Minibinder design against a Methylobacteriaceae peptidoglycan endopeptidase

The target was a peptidoglycan endopeptidase from Methylobacteriaceae.

Target sequence: MATRPTRAEWREIPAPVGGALALMGKVAGAETHCGVYLAQDGGLILQTDERHGVLLDPPLELATARRWRLTYLIPS

Starting binder sequence: MKKSPIEFFIEAIRQVHEQNRQNGGLSPEEIEEKLRNILKKHFNDEVVDLMMEFYHILKNGLKTEEGRKKAVKLLKELEKLQ

Co-folded model of the target and the binder:
């Protein structure tokens, strides 16, 4: 992720809703990935990875298997 | 309960991703073509174009502020279809 979303355009929310951005990475504030939260199937994060193509994973799996921290944002 | 367009879109992505995981060898372009072909069976060209535009932004557009705004806007448009 080249730049973190700006505070002027985005508001952090404590729990995801459909359509929220999900910032992801091992270090809070220095997230390396950005995806979109989908409310389907109890919650899925849709992202892409140049090596793997499209990835569709539950937030819990990303948090546990990859040890990613997740931050959710909606437009201001 | 009738599947919403966004639910169908997610299912189609999962289907193509699972096929590629099992069989391998599809380029990103081939994955997109396969996805488009599945979606065309169920939606008109305008809706399919919106879905593919959203998919394309997910690939590269989330790196920029403009792309992130557009992704959220497109998702809201897709949710309105149902």
């Amino acid at each position: 992720m080249a730049t973190r979303p700006t505070r002027a355009e985005w508001r952090e929310i404590p729990a995801p809703v459909g359509g929220a951005l999900a910032l992801m990475g091992k270090v809070a504030g220095a997230e390396t990935h950005c995806g979109v939260y989908l409310a389907q199937d109890g919650g899925l994060i849709l992202q892409t990875d140049e090596r793997h193509g499209v990835l569709l994973d539950p937030p819990l799996e990303l948090a546990t298997a990859r040890r990613w921290r997740l931050t959710y944002l909606i437009p201001s | 309960m009738k599947k919403s367009p966004i639910e169908f879109f997610i299912e189609a992505i999962r289907q193509v991703h699972e096929q590629n995981r099992q069989n391998g060898g599809l380029s990103p372009e081939e994955i997109e073509e396969k996805l488009r072909n599945i979606l065309k069976k169920h939606f008109n060209d305008e809706v399919v174009d919106l879905m593919m535009e959203f998919y394309h932004i997910l690939k590269n557009g989330l790196k920029t502020e403009e792309g992130r705004k557009k992704a959220v806007k497109l998702l809201k448009e897709l949710e309105k279809l149902q």

All structures and outcomes described here were predicted by computation, and none was measured.

Step 1. The replacement V72W, in helix 4 of the binder, scored above the starting design and became the incumbent. The valine had rested against target W10, L21 and P75. Tryptophan kept the contact with P75 but otherwise lay over a different patch, made of target V17, G19, A20 and I74. Glycine leaves the backbone of a strand exposed, so a broad, flat ring probably covered the surface around G19 better than a small branched side chain could. Nearby, binder K76 gained a hydrogen bond to the backbone of target G18. The improvement came despite the loss of salt bridges from binder R14 to target D41 and from binder K63 to target E50.

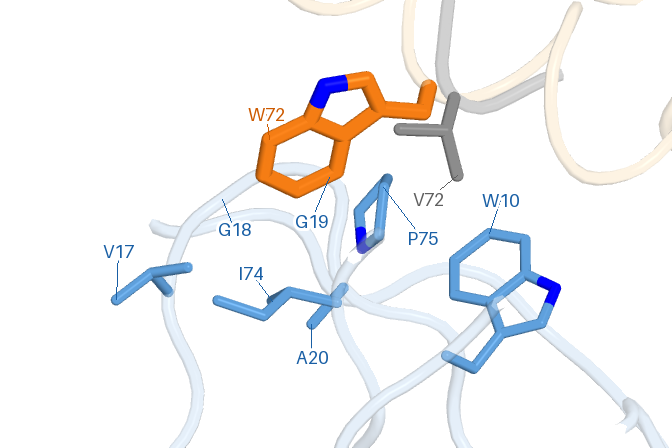
V72W is shown with the old side chain in gray, the new one in orange, and target residues including W10, G19, A20, I74 and P75 in blue. Dashes in these pictures mark polar contacts in a single prediction; the text goes by what most predictions agree on, which may be fewer bonds.

Step 2. With H17N+K69F, predicted binding was greatly improved, and both replacements were carried forward. In helix 1, the incumbent's H17 had leaned on target V54, whereas asparagine formed a hydrogen bond to that residue's backbone. In helix 4, K69 had made a salt bridge with target E9. Phenylalanine gave up the charge pairing but stayed against E9 and also reached target W10 and P75, whose rings are natural partners for an aromatic side chain. Elsewhere, binder R14 recovered its salt bridge with target D41, binder I13 met target L56, and binder F54 met target L46. Either replacement could have supplied the gain, since neither was tried alone.

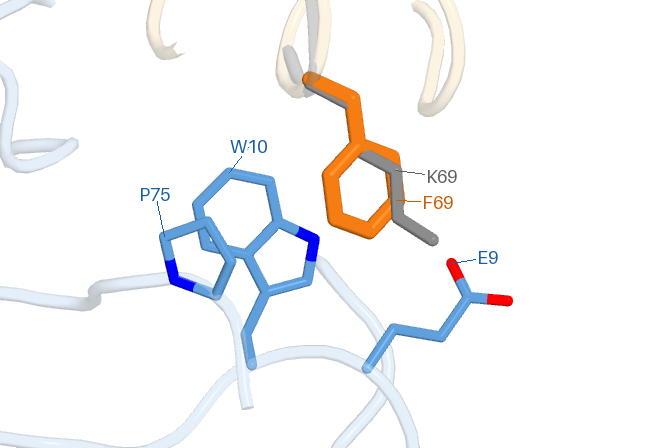
K69F is shown with target E9, W10 and P75.

Step 3. R68M, in helix 4, left predicted binding about the same, and the incumbent stayed. Arginine had hydrogen-bonded to the backbone of target T3 while lying along target P5, W10 and L21. Methionine lost the hydrogen bond but preserved that packing. This suggested that much of the arginine's value lay in the surface its long side chain covered, which a flexible nonpolar residue could also cover.

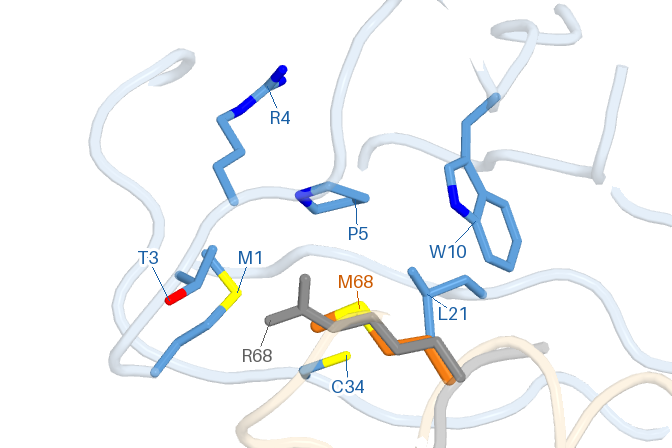
R68M is shown among target residues including T3, P5, W10 and L21.

Step 4. The pair F54G+A71K scored far below the incumbent and was discarded. Binder F54, in helix 3, had sat against target L46, and binder A71, in helix 4, had only grazed target V36. The variant could not be placed reliably on the target, so there were no new contacts to compare. Glycine removes a large hydrophobic side chain and tends to destabilize a helix, while lysine would bring bulk and charge next to a nonpolar patch. Either effect, or both, might have been responsible.

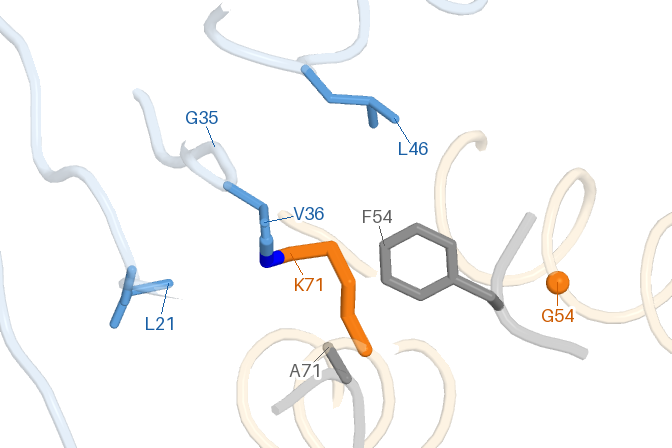
F54G+A71K is shown with target L21, G35, V36 and L46.

Step 5. I6H+N17Y, both in helix 1, was predicted to impair binding and was not kept. Histidine at position 6 made only marginal contact with target Q40, where isoleucine had been seated. Tyrosine at position 17 lay against target G53 and V54 but lacked asparagine's hydrogen bond to the V54 backbone. The surrounding packing also shifted: binder I10 exchanged target L44 for L56, and binder I13 and F54 lost their respective contacts with target L56 and L46. The missing hydrogen bond and the looser packing were both plausible costs, but the two replacements could not be judged separately.

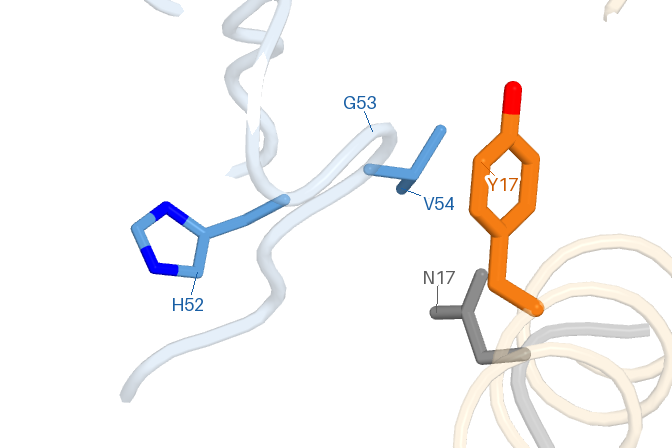
N17Y is shown with target H52, G53 and V54.

Step 6. After Q82T, predicted binding was essentially unchanged, and the incumbent was retained. Position 82 was the binder's last residue, beyond helix 4. Neither glutamine nor threonine made a lasting contact with the target, which was consistent with the neutral result.

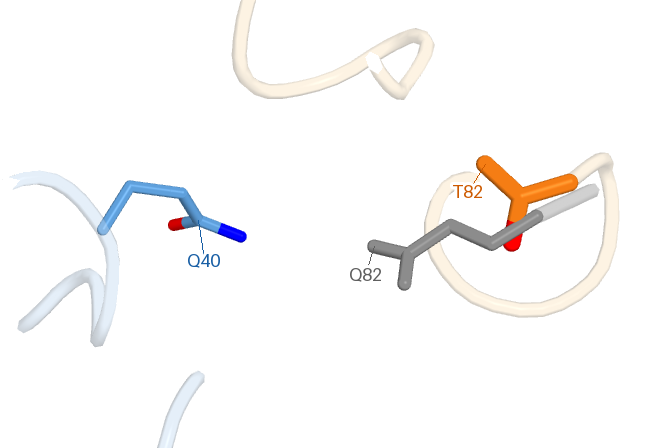
Q82T is shown with target Q40.

Step 7. I6Y+F69W was far inferior by the score and was dropped. Tyrosine at position 6 left target Q40 and merely brushed target L38. Tryptophan at position 69 kept target W10 but lost the contacts that phenylalanine had made with target E9 and P75. Other binder residues lost packing too: I10 with target L44, R68 with target W10, and W72 with target V17. The larger rings may have fitted poorly and displaced their neighbors, although the share due to each replacement remained unknown.

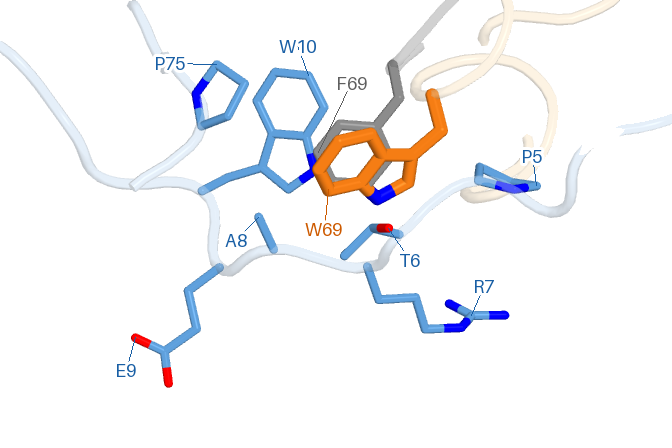
F69W is shown among target residues including P5, E9, W10 and P75.

Step 8. L62F, in the loop between helices 3 and 4, reduced predicted binding, so leucine stayed. Both side chains lay against target C34, G35 and V36, and the only contact lost was elsewhere, between binder L75 and target G18. The contacts did not clearly explain the result. One possibility was that the rigid ring fitted this stretch of strand less closely than leucine.

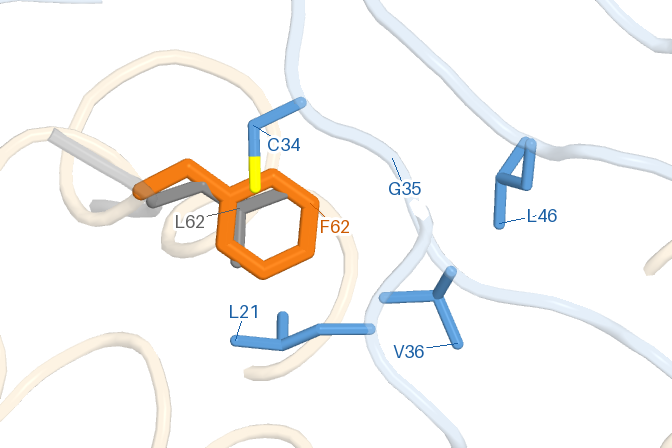
L62F is shown with target L21, C34, G35, V36 and L46.

Step 9. The replacement W72T was predicted to impair binding severely and was not adopted. Tryptophan had spanned target V17, G19, A20, I74 and P75, whereas threonine only skimmed target W10, G19 and P75. Target G18 also lost both its packing with binder L75 and its backbone hydrogen bond with binder K76. Because this replacement was made alone, it showed directly how much the prediction depended on position 72. A small polar side chain apparently could neither cover the patch nor hold the next turn of helix 4 against the target.

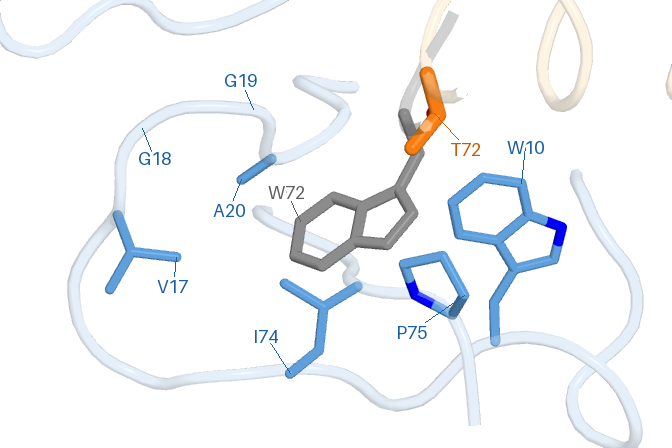
W72T is shown among target residues including W10, G18, G19, I74 and P75.

Step 10. N17Q+K76E scored far below the incumbent, and neither replacement was kept. Glutamine at position 17 still formed the hydrogen bond to the backbone of target V54. In helix 4, glutamate at position 76 lost lysine's hydrogen bond to the backbone of target G18 and found no stable partner, and binder L75 also came away from G18. A lysine side chain can donate a hydrogen bond to a backbone carbonyl, which a charged glutamate cannot. The contacts therefore pointed toward K76E, though a cost from the longer amide at position 17 could not be excluded.

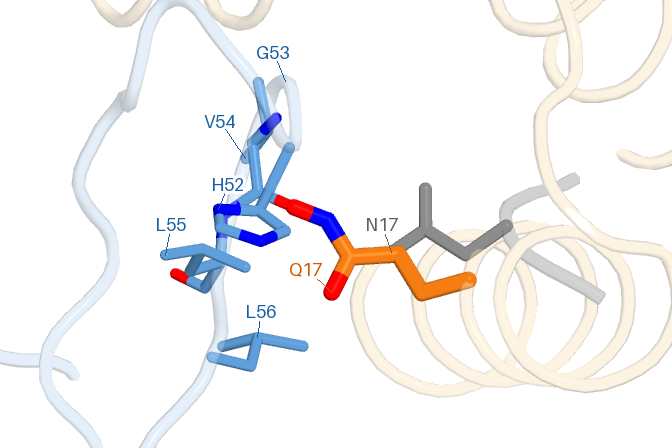
N17Q is shown with the target stretch from H52 to L56.

Step 11. L58M, in helix 3, was superior by the score and gave the new incumbent. Methionine preserved leucine's packing against target V36 and L46 and its backbone hydrogen bond to target T48, and it also reached target G35. The longer, unbranched side chain may have adapted more easily to this nonpolar strand surface. Small adjustments elsewhere may have helped as well, since binder I10 gained contact with target L56 and binder K59 with target V54. Binder E7 moved close to the similarly charged target D41, but that did not cancel the gain.

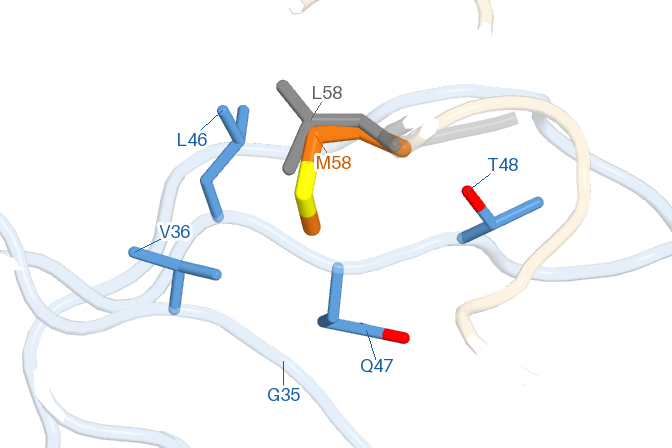
L58M is shown with target G35, V36, L46, Q47 and T48.

Step 12. With W72V, which restored the starting residue, predicted binding was reduced, and tryptophan was retained. Valine reached only target W10, leaving the patch of target G19, A20, I74 and P75. Binder F69 lost its contact with target P75, and binder K76 again lost its hydrogen bond to target G18. Together with steps 1 and 9, this suggested that the large ring both supplied its own packing and helped to position its neighbors.

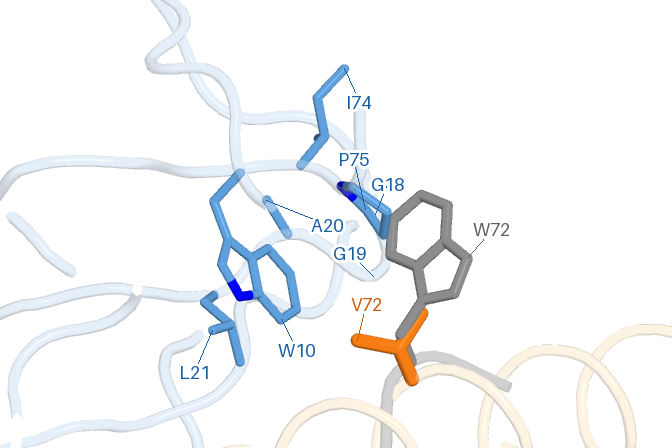
W72V is shown among target residues including W10, G19, A20, I74 and P75.

Step 13. M58I+K59Q, at adjacent positions in helix 3, was predicted to improve binding, and the pair entered the incumbent. Isoleucine kept target V36 and L46 and added target Q47, while giving up target G35 and the backbone hydrogen bond to target T48. Glutamine at position 59 rested on target V54 as lysine had. The contacts offered no clear reason for the gain. A less flexible side chain at position 58 or the removal of charge at position 59 might have helped, but neither was tested alone.

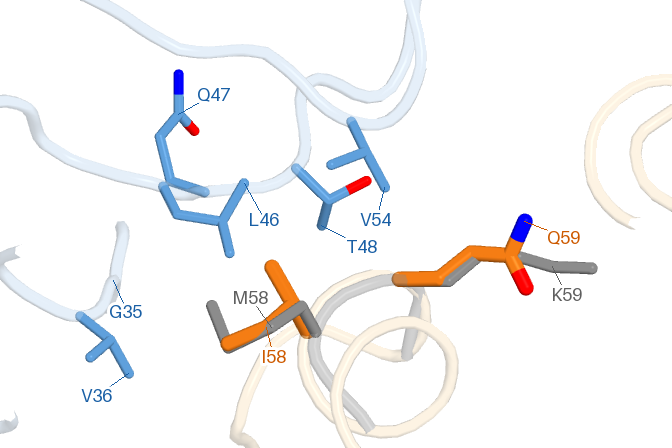
M58I+K59Q is shown with target G35, V36, L46, Q47, T48 and V54.

Step 14. L75V, in helix 4, scored about level with the incumbent and was not carried forward. Valine met the same target residues as leucine, namely G18, G19 and L38. Binder I6 and F54 gained contact with target L38, and binder I58 with target V54, without a net benefit. The position appeared to accept either aliphatic side chain.

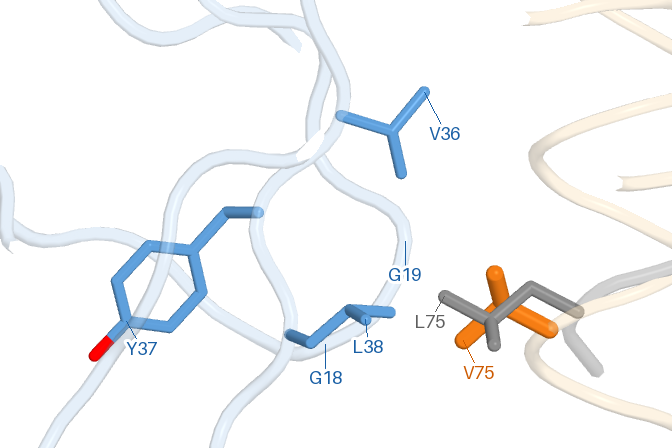
L75V is shown with target G18, G19, V36, Y37 and L38.

Step 15. I13V+E33Q made no appreciable difference to predicted binding, so the incumbent stood. In helix 1, valine still reached target L56, suggesting that isoleucine's extra carbon was dispensable. Binder position 33, in helix 2, had no consistent contact with the target as either glutamate or glutamine.

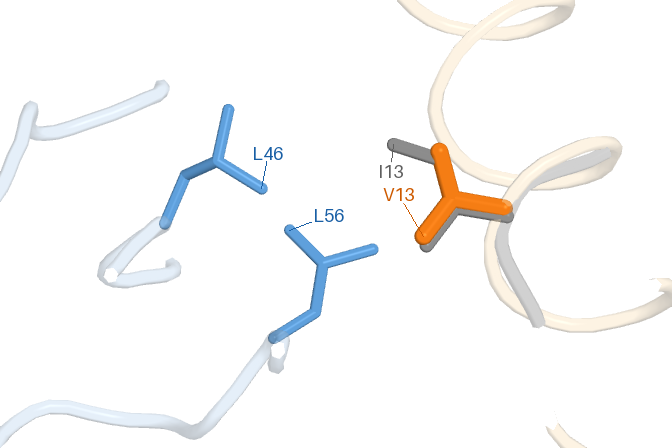
I13V is shown with target L46 and L56.

Step 16. Under E7R+E32A, predicted binding was about unchanged, and the pair was not adopted. Binder E7, in helix 1, had touched target Q40 while sitting near the negative charge of target D41. Arginine formed a salt bridge with D41 but no longer lay against Q40. Binder position 32, in helix 2, did not engage the target before or after. Turning an apparent repulsion into an attraction brought no clear gain, perhaps because water screened these charges or because the lost packing offset the benefit.

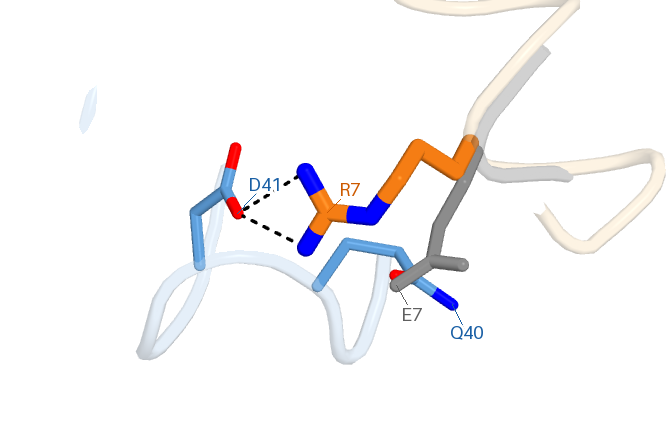
E7R is shown with target Q40 and D41.

The best design overall was the incumbent from step 13, which differed from the start by H17N+L58I+K59Q+K69F+V72W. It scored far above the starting design, and its interface was predicted with confidence.

Final binder sequence: MKKSPIEFFIEAIRQVNEQNRQNGGLSPEEIEEKLRNILKKHFNDEVVDLMMEFYHIIQNGLKTEEGRFKAWKLLKELEKLQ

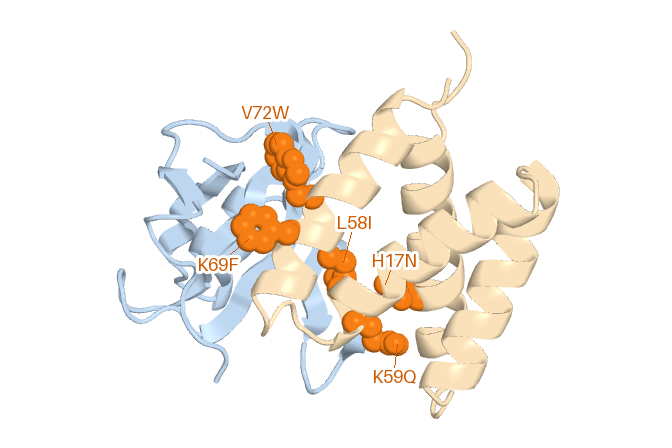
The whole final complex is shown with the target in pale blue, the binder in pale orange, and the side chains that differ from the start as orange spheres.

Against this target, the predictions favored well-fitted nonpolar packing over the strands, supported by hydrogen bonds to the target backbone. The clearest preference was for tryptophan at binder position 72, over target G19, I74 and P75. Around it in helix 4, the best design had F69 against target E9, W10 and P75, and K76 bonded to the backbone of target G18. Binder position 68 accepted a long side chain, arginine or methionine, and position 75 accepted leucine or valine. Binder E65 hydrogen-bonded to target T6 and W10 but was never varied.

In helix 3 and the following loop, the favored design placed hydrophobic F54 and I58 on target V36 and L46, Q59 on target V54, and L62 on target C34 and G35. In helix 1, it used the small amide of N17 to reach the backbone of target V54, with aliphatic residues at positions 6, 10 and 13 covering target L38, Q40, L44 and L56, and R14 paired with target D41.

The predictions disfavored valine or threonine at binder position 72 and phenylalanine at 62. On the weaker evidence of paired replacements, they also disfavored glycine at 54 with lysine at 71, histidine at 6 with tyrosine at 17, tyrosine at 6 with tryptophan at 69, and glutamine at 17 with glutamate at 76. Changes away from the interface and an added salt bridge to target D41 earned no clear gain, and a larger ring was favored only where it covered more of the target.